Interviewer: The target is the CRISPR type III-B/RAMP module-associated protein Cmr5 from Saccharopolyspora.

Target sequence: MTQRIDQELAVTAATALRDVEIGPELLSVLRSLPVLIHNNGLVMASTYLLSKADKAHDDDRHWRVARTILTEAARVIQLDPRDRPLDILDQLSGTDGTKYAVAQRRAQELATWLSRVGSAKAAETSS

Starting minibinder: MELEELEELREDLEKLLRILRKWFKRLARSGSYSDPGRNFFKYLLKVYLNLLEEVEEEREERRRR

Here is the predicted structure of the unmutated complex.
């Protein structure tokens, strides 16, 4: 059970970053994101991530990472699906504290996988 | 960017600001924030308020054309 969830999160992270160029700014954000969620919570960490986006669209890499994390957080606590990070944040901000904590923990686990995948992709590009 | 896209962006930024303010009030009521967390919130507010101002200025410039 736990091993299957890790595999699913790894696939989700790899898929989200498959066509994404990992530059220094994005890599720095990906590496800090698990700690940012831990220290400041999912809502504020996500809005920080969105502040790095140049477009409100999925071809923006910061926007896509934010959508990926928020989609998984909402999925694990069974919120109605939403496509836009903003709408998911609205849902999460109204979620009871116990459910929110579960969503935040899952988002932090996924952020850790995004950090691992981003680092691996960045290392591949520099070689 | 077209006026329609700028209006959608303005609405999204206002919604984001409402979410941030509501969320921080929730954290304050529960006592679940710190001085670094308060500073991070202020930073995010500044970022998004500046973005909203830029969008409003661009909308006004486009209307004059």
């Amino acid at each position: 059970m736990t091993q299957r969830i890790d595999q699913e999160l790894a696939v989700t992270a790899a898929t989200a970053l498959r066509d994404v160029e990992i530059g220094p700014e994005l890599l720095s954000v990906l590496r800090s994101l698990p700690v940012l969620i831990h220290n400041n919570g999912l809502v504020m960490a996500s809005t920080y991530l969105l502040s790095k986006a140049d477009k409100a669209h999925d071809d923006d890499r910061h926007w896509r990472v934010a959508r990926t994390i928020l989609t998984e957080a909402a999925r694990v606590i069974q919120l109605d699906p939403r496509d836009r990070p903003l709408d998911i944040l609205d849902q999460l901000s109204g979620t009871d504290g116990t459910k929110y904590a579960v969503a935040q923990r899952r988002a932090q686990e996924l952020a850790t996988w995004l950090s691992r995948v981003g680092s691996a992709k960045a290392a591949e590009t520099s070689s | 960017m077209e006026l329609e896209e700028l209006e959608e962006l303005r609405e999204d930024l206002e919604k984001l600001l409402r979410i941030l303010r509501k969320w921080f009030k929730r954290l304050a009521r529960s006592g679940s924030y710190s001085d670094p967390g308060r500073n991070f919130f202020k930073y995010l507010l500044k970022v998004y308020l500046n973005l909203l101002e830029e969008v409003e200025e661009e909308r006004e410039e486009r209307r004059r054309r």

Designer: Every structure and effect here comes from a model's prediction, with nothing measured in a lab.

Interviewer: The first variant is E11S/W23Y, in the binder's first helix. E11 has no steady contact, while W23 rests on target V43, M44, S93 and Y100. What happens?

Designer: The modelled interaction gets weaker. S11 makes no lasting contact either. Y23 hydrogen-bonds to the target's N40 backbone but loses S93, so the smaller ring may fill this site less well.

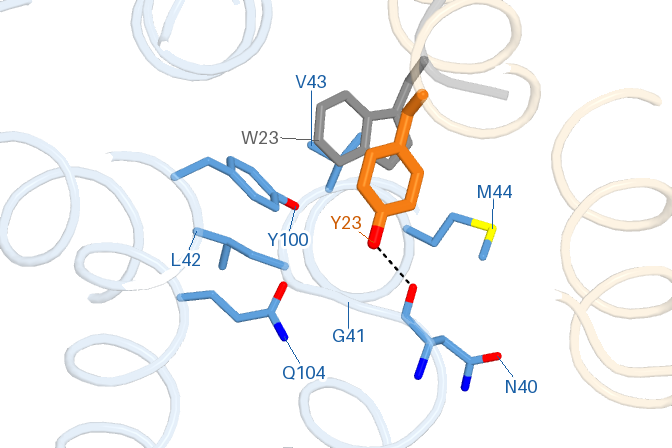
W23Y near target N40, V43, M44 and Y100, with the old side chain gray, the new one orange and target residues blue. These views use one predicted model apiece and draw its polar contacts as dashes; the description keeps to bonds found in a majority of the models.

Interviewer: What about L16W/F40T/L44S? L16 touches target L86. In the second helix, F40 covers target L36, N40, M44 and Y48, and L44 meets target M44, T47 and Y48.

Designer: This is expected to be a far weaker binder, with no reliable pose. Making two hydrophobic side chains small and polar probably strips away buried surface, though the bulky tryptophan could also interfere.

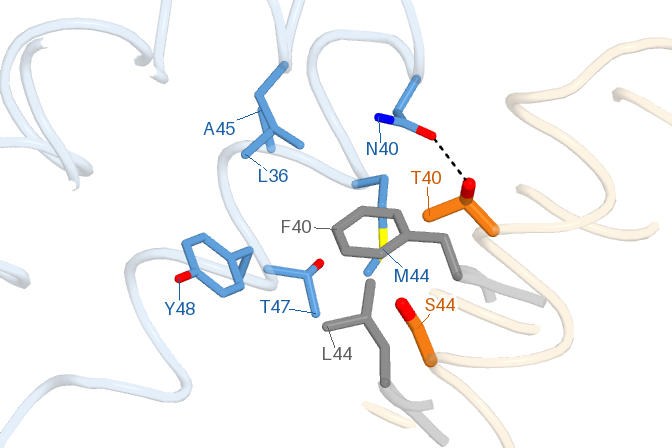
F40T/L44S beside target L36, N40, M44, T47 and Y48.

Interviewer: And L16F/W23I, changing the leucine on target L86 and the tryptophan by target V43 and Y100?

Designer: The modelled interface deteriorates sharply, and the binder's placement is again uncertain. Isoleucine lacks tryptophan's broad face and phenylalanine may crowd its neighbours, but their effects can't be separated.

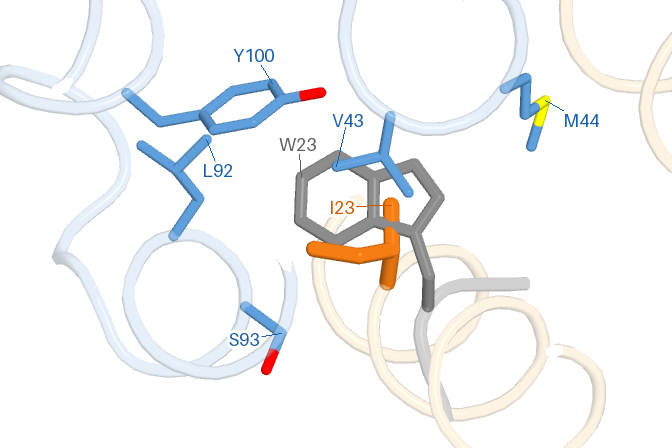
W23I among target V43, M44, S93 and Y100.

Interviewer: G37Q changes a second-helix glycine that only grazes target N40 and M44.

Designer: It is predicted to strengthen binding, giving the best design so far. Q37 hydrogen-bonds to the target's N39 backbone and lies against target M44, which binder F41 releases. Glutamine offers reach that glycine lacks and may also steady the helix.

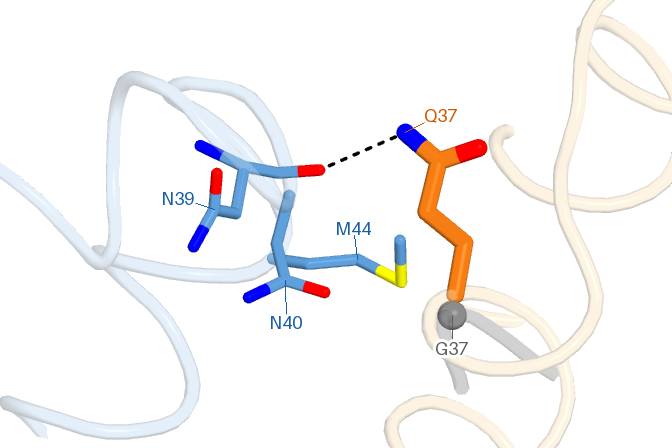
G37Q next to target N39, N40 and M44.

Interviewer: What does Y48R do? The binder's tyrosine leans on target T47 and S51 and hydrogen-bonds to their backbones.

Designer: The modelled interaction weakens, so Y48 stays. Arginine keeps only the packing on target S51. A flexible, charged chain seems a poor substitute for an aromatic ring on this uncharged patch.

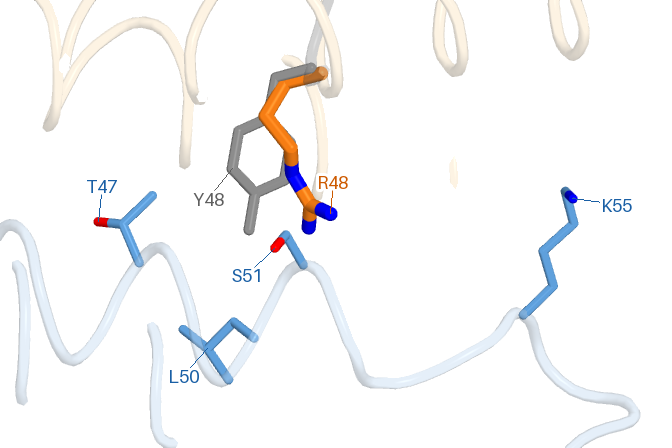
Y48R near target T47, L50 and S51.

Interviewer: Next is E8K/L13A, at two first-helix positions without steady target contacts.

Designer: The modelled interface improves, and both mutations carry forward. Binder L16 gains target L50, but A13 still has no steady partner, K8 sits near the like charge of target R84, and binder K22 loses its salt bridge to target D90. These contacts don't readily explain the gain.

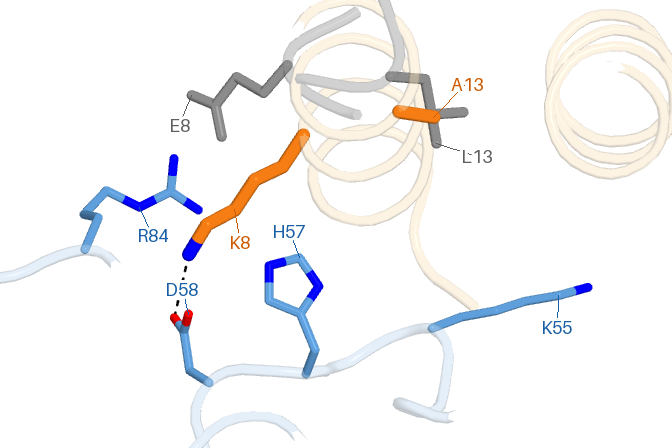
E8K/L13A with target K55, H57, D58 and R84.

Interviewer: How about L20M? In the best design so far, that leucine presses on target M44.

Designer: A weaker binder is expected. M20 contacts target T47 instead, and on target M44, binder W23 and F41 replace Q37. The more flexible methionine may unsettle the packing between the helices.

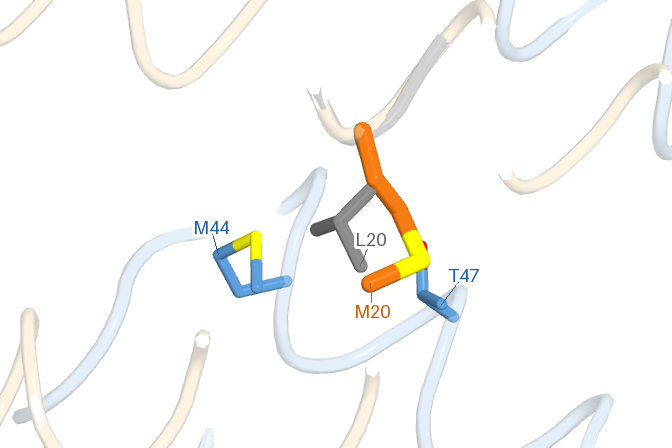
L20M beside target M44 and T47.

Interviewer: Then M1Y/W23L/R26Y. The terminal M1 touches target K55, W23 meets target V43, S93 and Y100, and R26 hydrogen-bonds to the target backbone at S93 and T95.

Designer: Predicted binding falls steeply. Y1 rests on target A56, L23 reaches only target V43 and M44, and Y26 finds no steady partner. Giving up both the large ring and arginine's hydrogen bonds probably loosens this end of the helix.

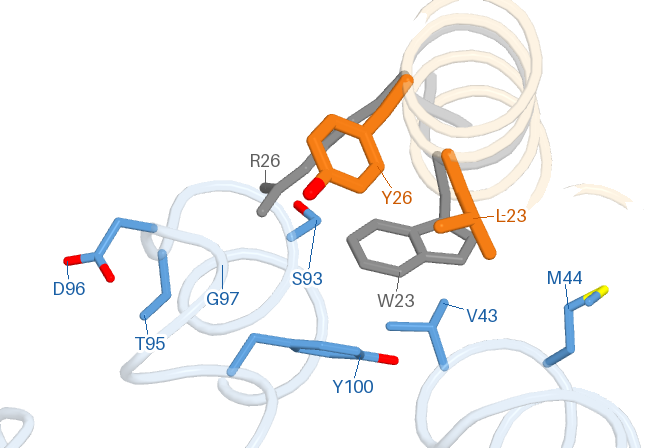
W23L/R26Y near target V43, M44, S93, T95 and Y100.

Interviewer: What of L9I/Y48W? L9 contacts target K55, and the binder's Y48 packs and hydrogen-bonds at target T47 and S51.

Designer: The modelled interaction gets stronger, making this the best design so far. W48 keeps the backbone bond to target T47 and spans target L50 and S51, while I9 just brushes target A56. A wider ring that still donates a hydrogen bond plausibly helps, though neither mutation is tried alone.

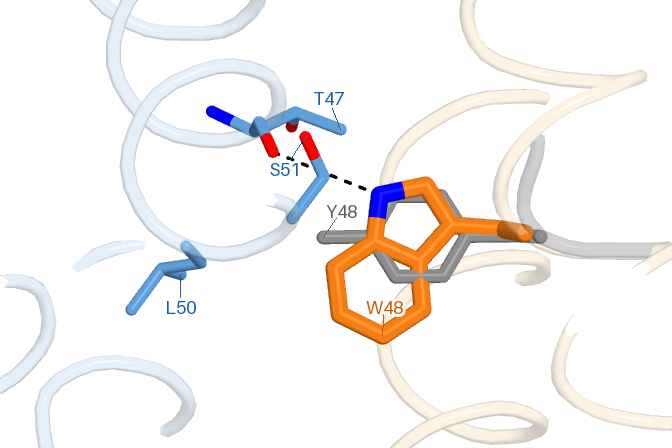
Y48W against target T47, L50 and S51.

Interviewer: E5W/R26Q changes a glutamate with no steady contact and the arginine bonded to the backbone of target S93 and T95.

Designer: That is predicted to weaken binding. W5 only skims target H57, and Q26 hardly reaches target S93. Glutamine can donate hydrogen bonds, but is probably too short to replace arginine here.

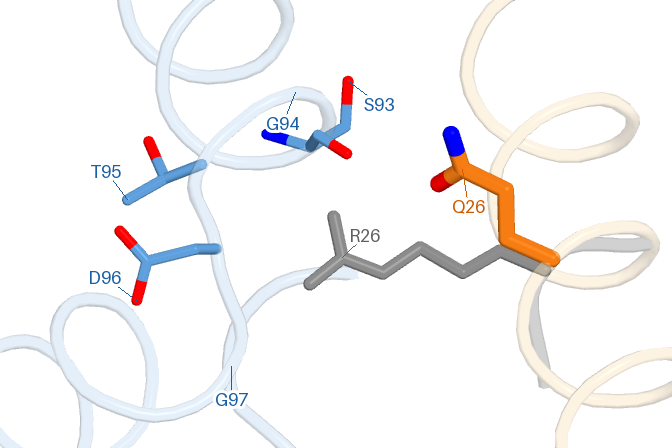
R26Q by the target stretch from S93 to G97.

Interviewer: And L44F alone? That binder leucine sits on target M44 and Y48.

Designer: The modelled interface deteriorates badly. F44 lies against target T47, Y48 and S51, leaving M44. Binder L16 loses target T47 and L50, and Q37 loses target M44, suggesting that the ring is too bulky and displaces nearby packing.

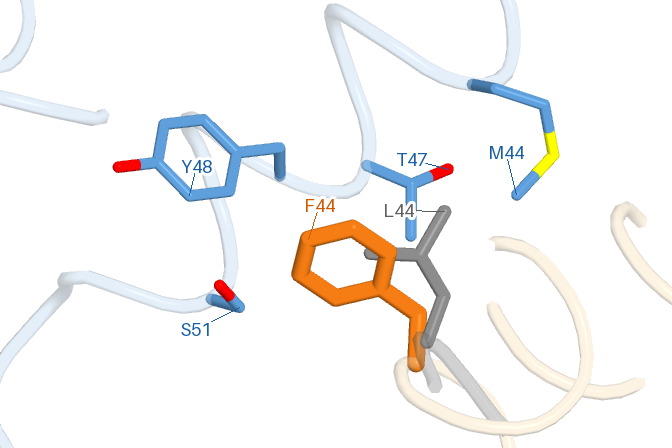
L44F among target M44, T47, Y48 and S51.

Interviewer: What about M1V/W23Y? M1 now has no steady contact, and W23 still covers target V43, S93 and Y100.

Designer: It is expected to be a weaker binder. V1 merely grazes target K55. Y23 touches target V43 and M44 and hydrogen-bonds to target Y100, but loses S93. Both tyrosine variants suggest that a new hydrogen bond doesn't repay the lost coverage.

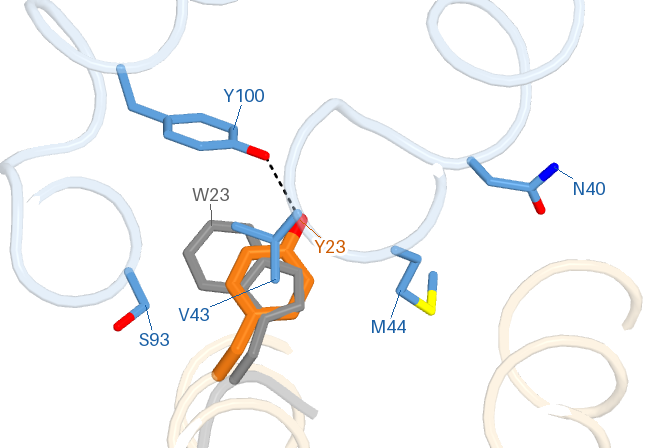
W23Y with target V43, M44, S93 and Y100.

Interviewer: In L16Y/L27Y, L16 starts against target T47, L50 and L86, and L27 is marginally in touch with target M44.

Designer: Here the modelled interaction gets weaker. Y16 keeps target L50 and L86 but trades T47 for L89, and Y27 has no steady contact. Binder W48 loses its backbone bond and Q37 leaves target M44, so the added bulk may shift the helices.

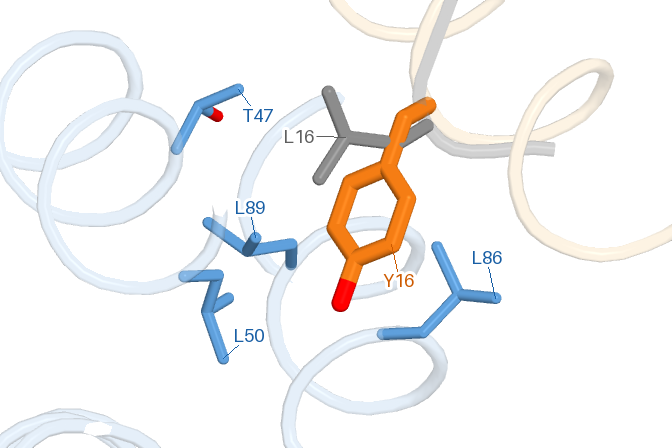
L16Y near target T47, L50, L86 and L89.

Interviewer: Next, I9L/L44A. I9 brushes target A56, and L44 rests on target M44 and Y48.

Designer: A much weaker binder is predicted. L9 reaches target K55 and H57, but A44 scarcely meets target T47, and binder Q37 loses both its contacts. Alanine likely leaves a hollow. With the serine and phenylalanine variants, this suggests the site needs leucine's size.

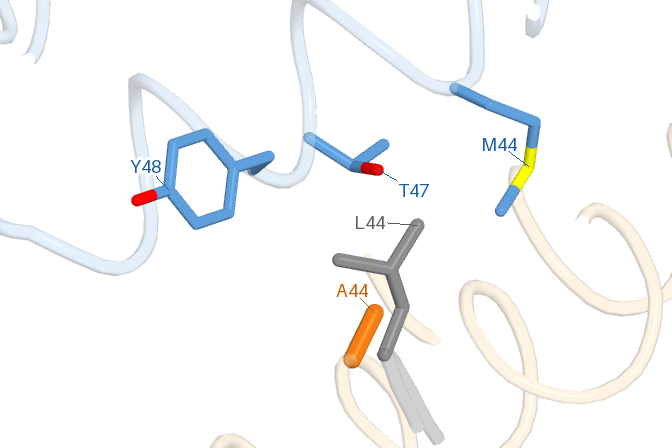
L44A beside target M44, T47 and Y48.

Interviewer: What happens with I19E/R26Y? I19 lies on target L89 and D90, and R26 bonds to the target backbone at S93 and T95.

Designer: The modelled interaction gets far weaker, and no dependable pose emerges. Glutamate would put a negative charge beside target D90 and a hydrophobic leucine, while tyrosine would probably forfeit arginine's bonds. Either could be responsible.

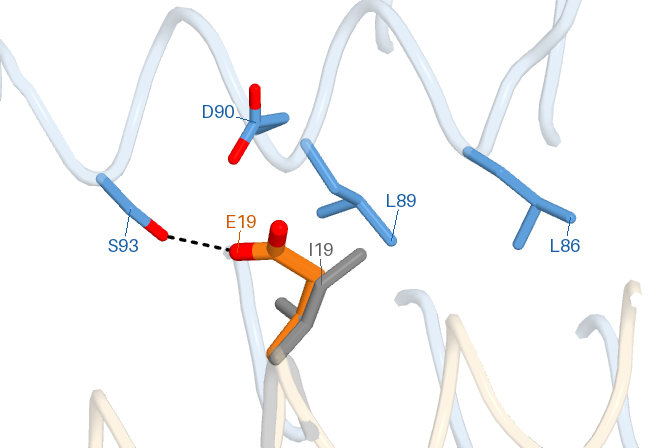
I19E near target L86, L89, D90 and S93.

Interviewer: And K15R/W23F? K15 touches target L86 and forms a salt bridge with target D87, while W23 sits on target V43, S93 and Y100.

Designer: Predicted binding is about the same, so neither is kept. F23 preserves all three contacts. R15 bridges to target D87 and D90 but also approaches the positive target R84. Both substitutions may be tolerated, or their effects may cancel.

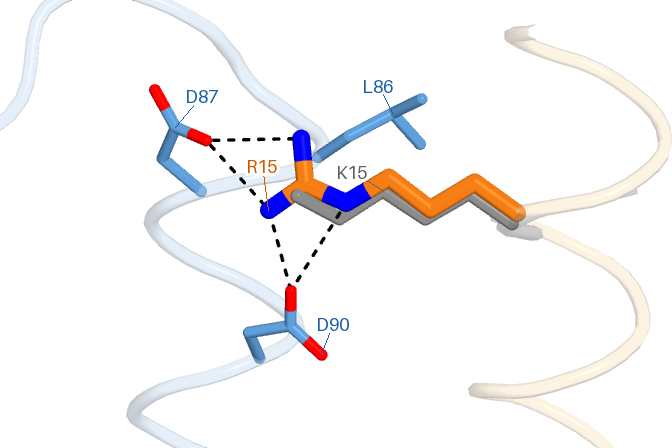
K15R with target L86, D87 and D90.

Interviewer: Then I9V/L16I/P36Q. I9 grazes target A56, L16 meets target T47, L50 and L86, and P36, in the second helix, barely reaches target N40.

Designer: The modelled interface improves, and all three join the best design so far. V9 rests on target H57, I16 exchanges target L50 for W63, and Q36 lies against target N39, though Q37 loses its bond there. Binder D12 gains a hydrogen bond to target H57, and K15 a salt bridge to target D90. The compact branched side chains may seat the first helix better, but no single mutation can take the credit.

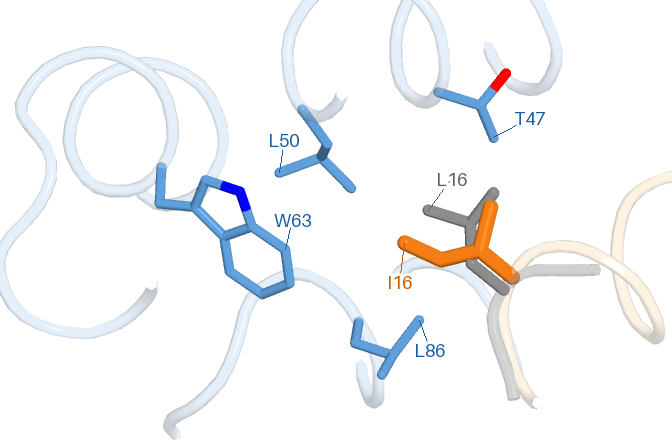
L16I among target T47, L50, W63 and L86.

Interviewer: How does E11S/K15L fare? E11 has no steady contact, and K15 touches target L86 and pairs with target D87 and D90.

Designer: The modelled interaction is essentially unchanged, and the pair is dropped. S11 stays unengaged, and L15 keeps only target L86. Those salt bridges may add little, as is common near solvent.

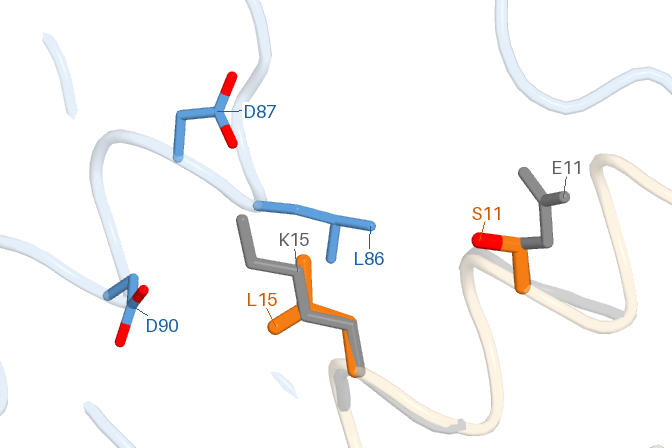
K15L/E11S near target L86, D87 and D90.

Interviewer: What about W23F/Q37P? W23 contacts target V43, S93 and Y100, and Q37 leans on target M44.

Designer: This pair is predicted to weaken binding. F23 loses target S93, and P37 only skims target N39, N40 and M44. Since F23 appeared earlier without a net cost, the short, rigid proline is the likelier cause.

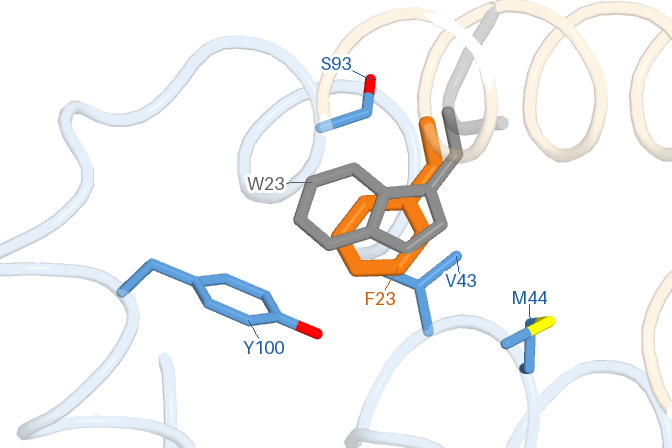
W23F beside target V43, M44, S93 and Y100.

Interviewer: Which design is best overall?

Designer: The one carrying E8K/L9V/L13A/L16I/P36Q/G37Q/Y48W. It is expected to be a far stronger binder than the start, and its interface is confidently predicted.

Final sequence: MELEELEKVREDAEKILRILRKWFKRLARSGSYSDQQRNFFKYLLKVWLNLLEEVEEEREERRRR

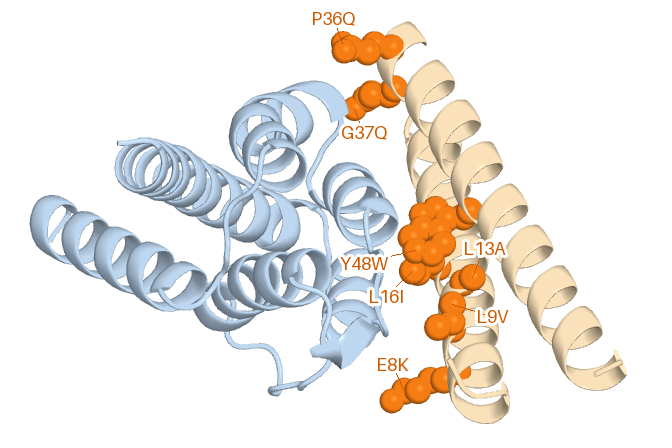
The final complex, with the target pale blue, the binder pale orange and the changed side chains as orange spheres.

Interviewer: So what does this target want from a binder?

Designer: The predictions favor a closely fitted hydrophobic core. On the binder's first helix, that means an aliphatic residue like I16 against target T47, W63 and L86, I19 on target L89, L20 on target T47, and a large ring at 23, with tryptophan the safest, over target V43, S93 and Y100. On the second, they favor F40 and L44 over target M44 and Y48, and an aromatic hydrogen-bond donor like W48 by target T47, L50 and S51.

Around that core, they favor binder R26 reaching the target backbone and Q37 on target M44. Binder K8, D12 and K22 pair with target D58, R84 and D90 respectively, though their individual worth is untested, and position 15 seems tolerant. The predictions argue against resizing binder position 44 and putting methionine at 20 or arginine at 48. Less certainly, since these came with other mutations, they disfavor rings at 16, an acid at 19, aliphatic residues or tyrosine at 23, replacing R26, and proline at 37.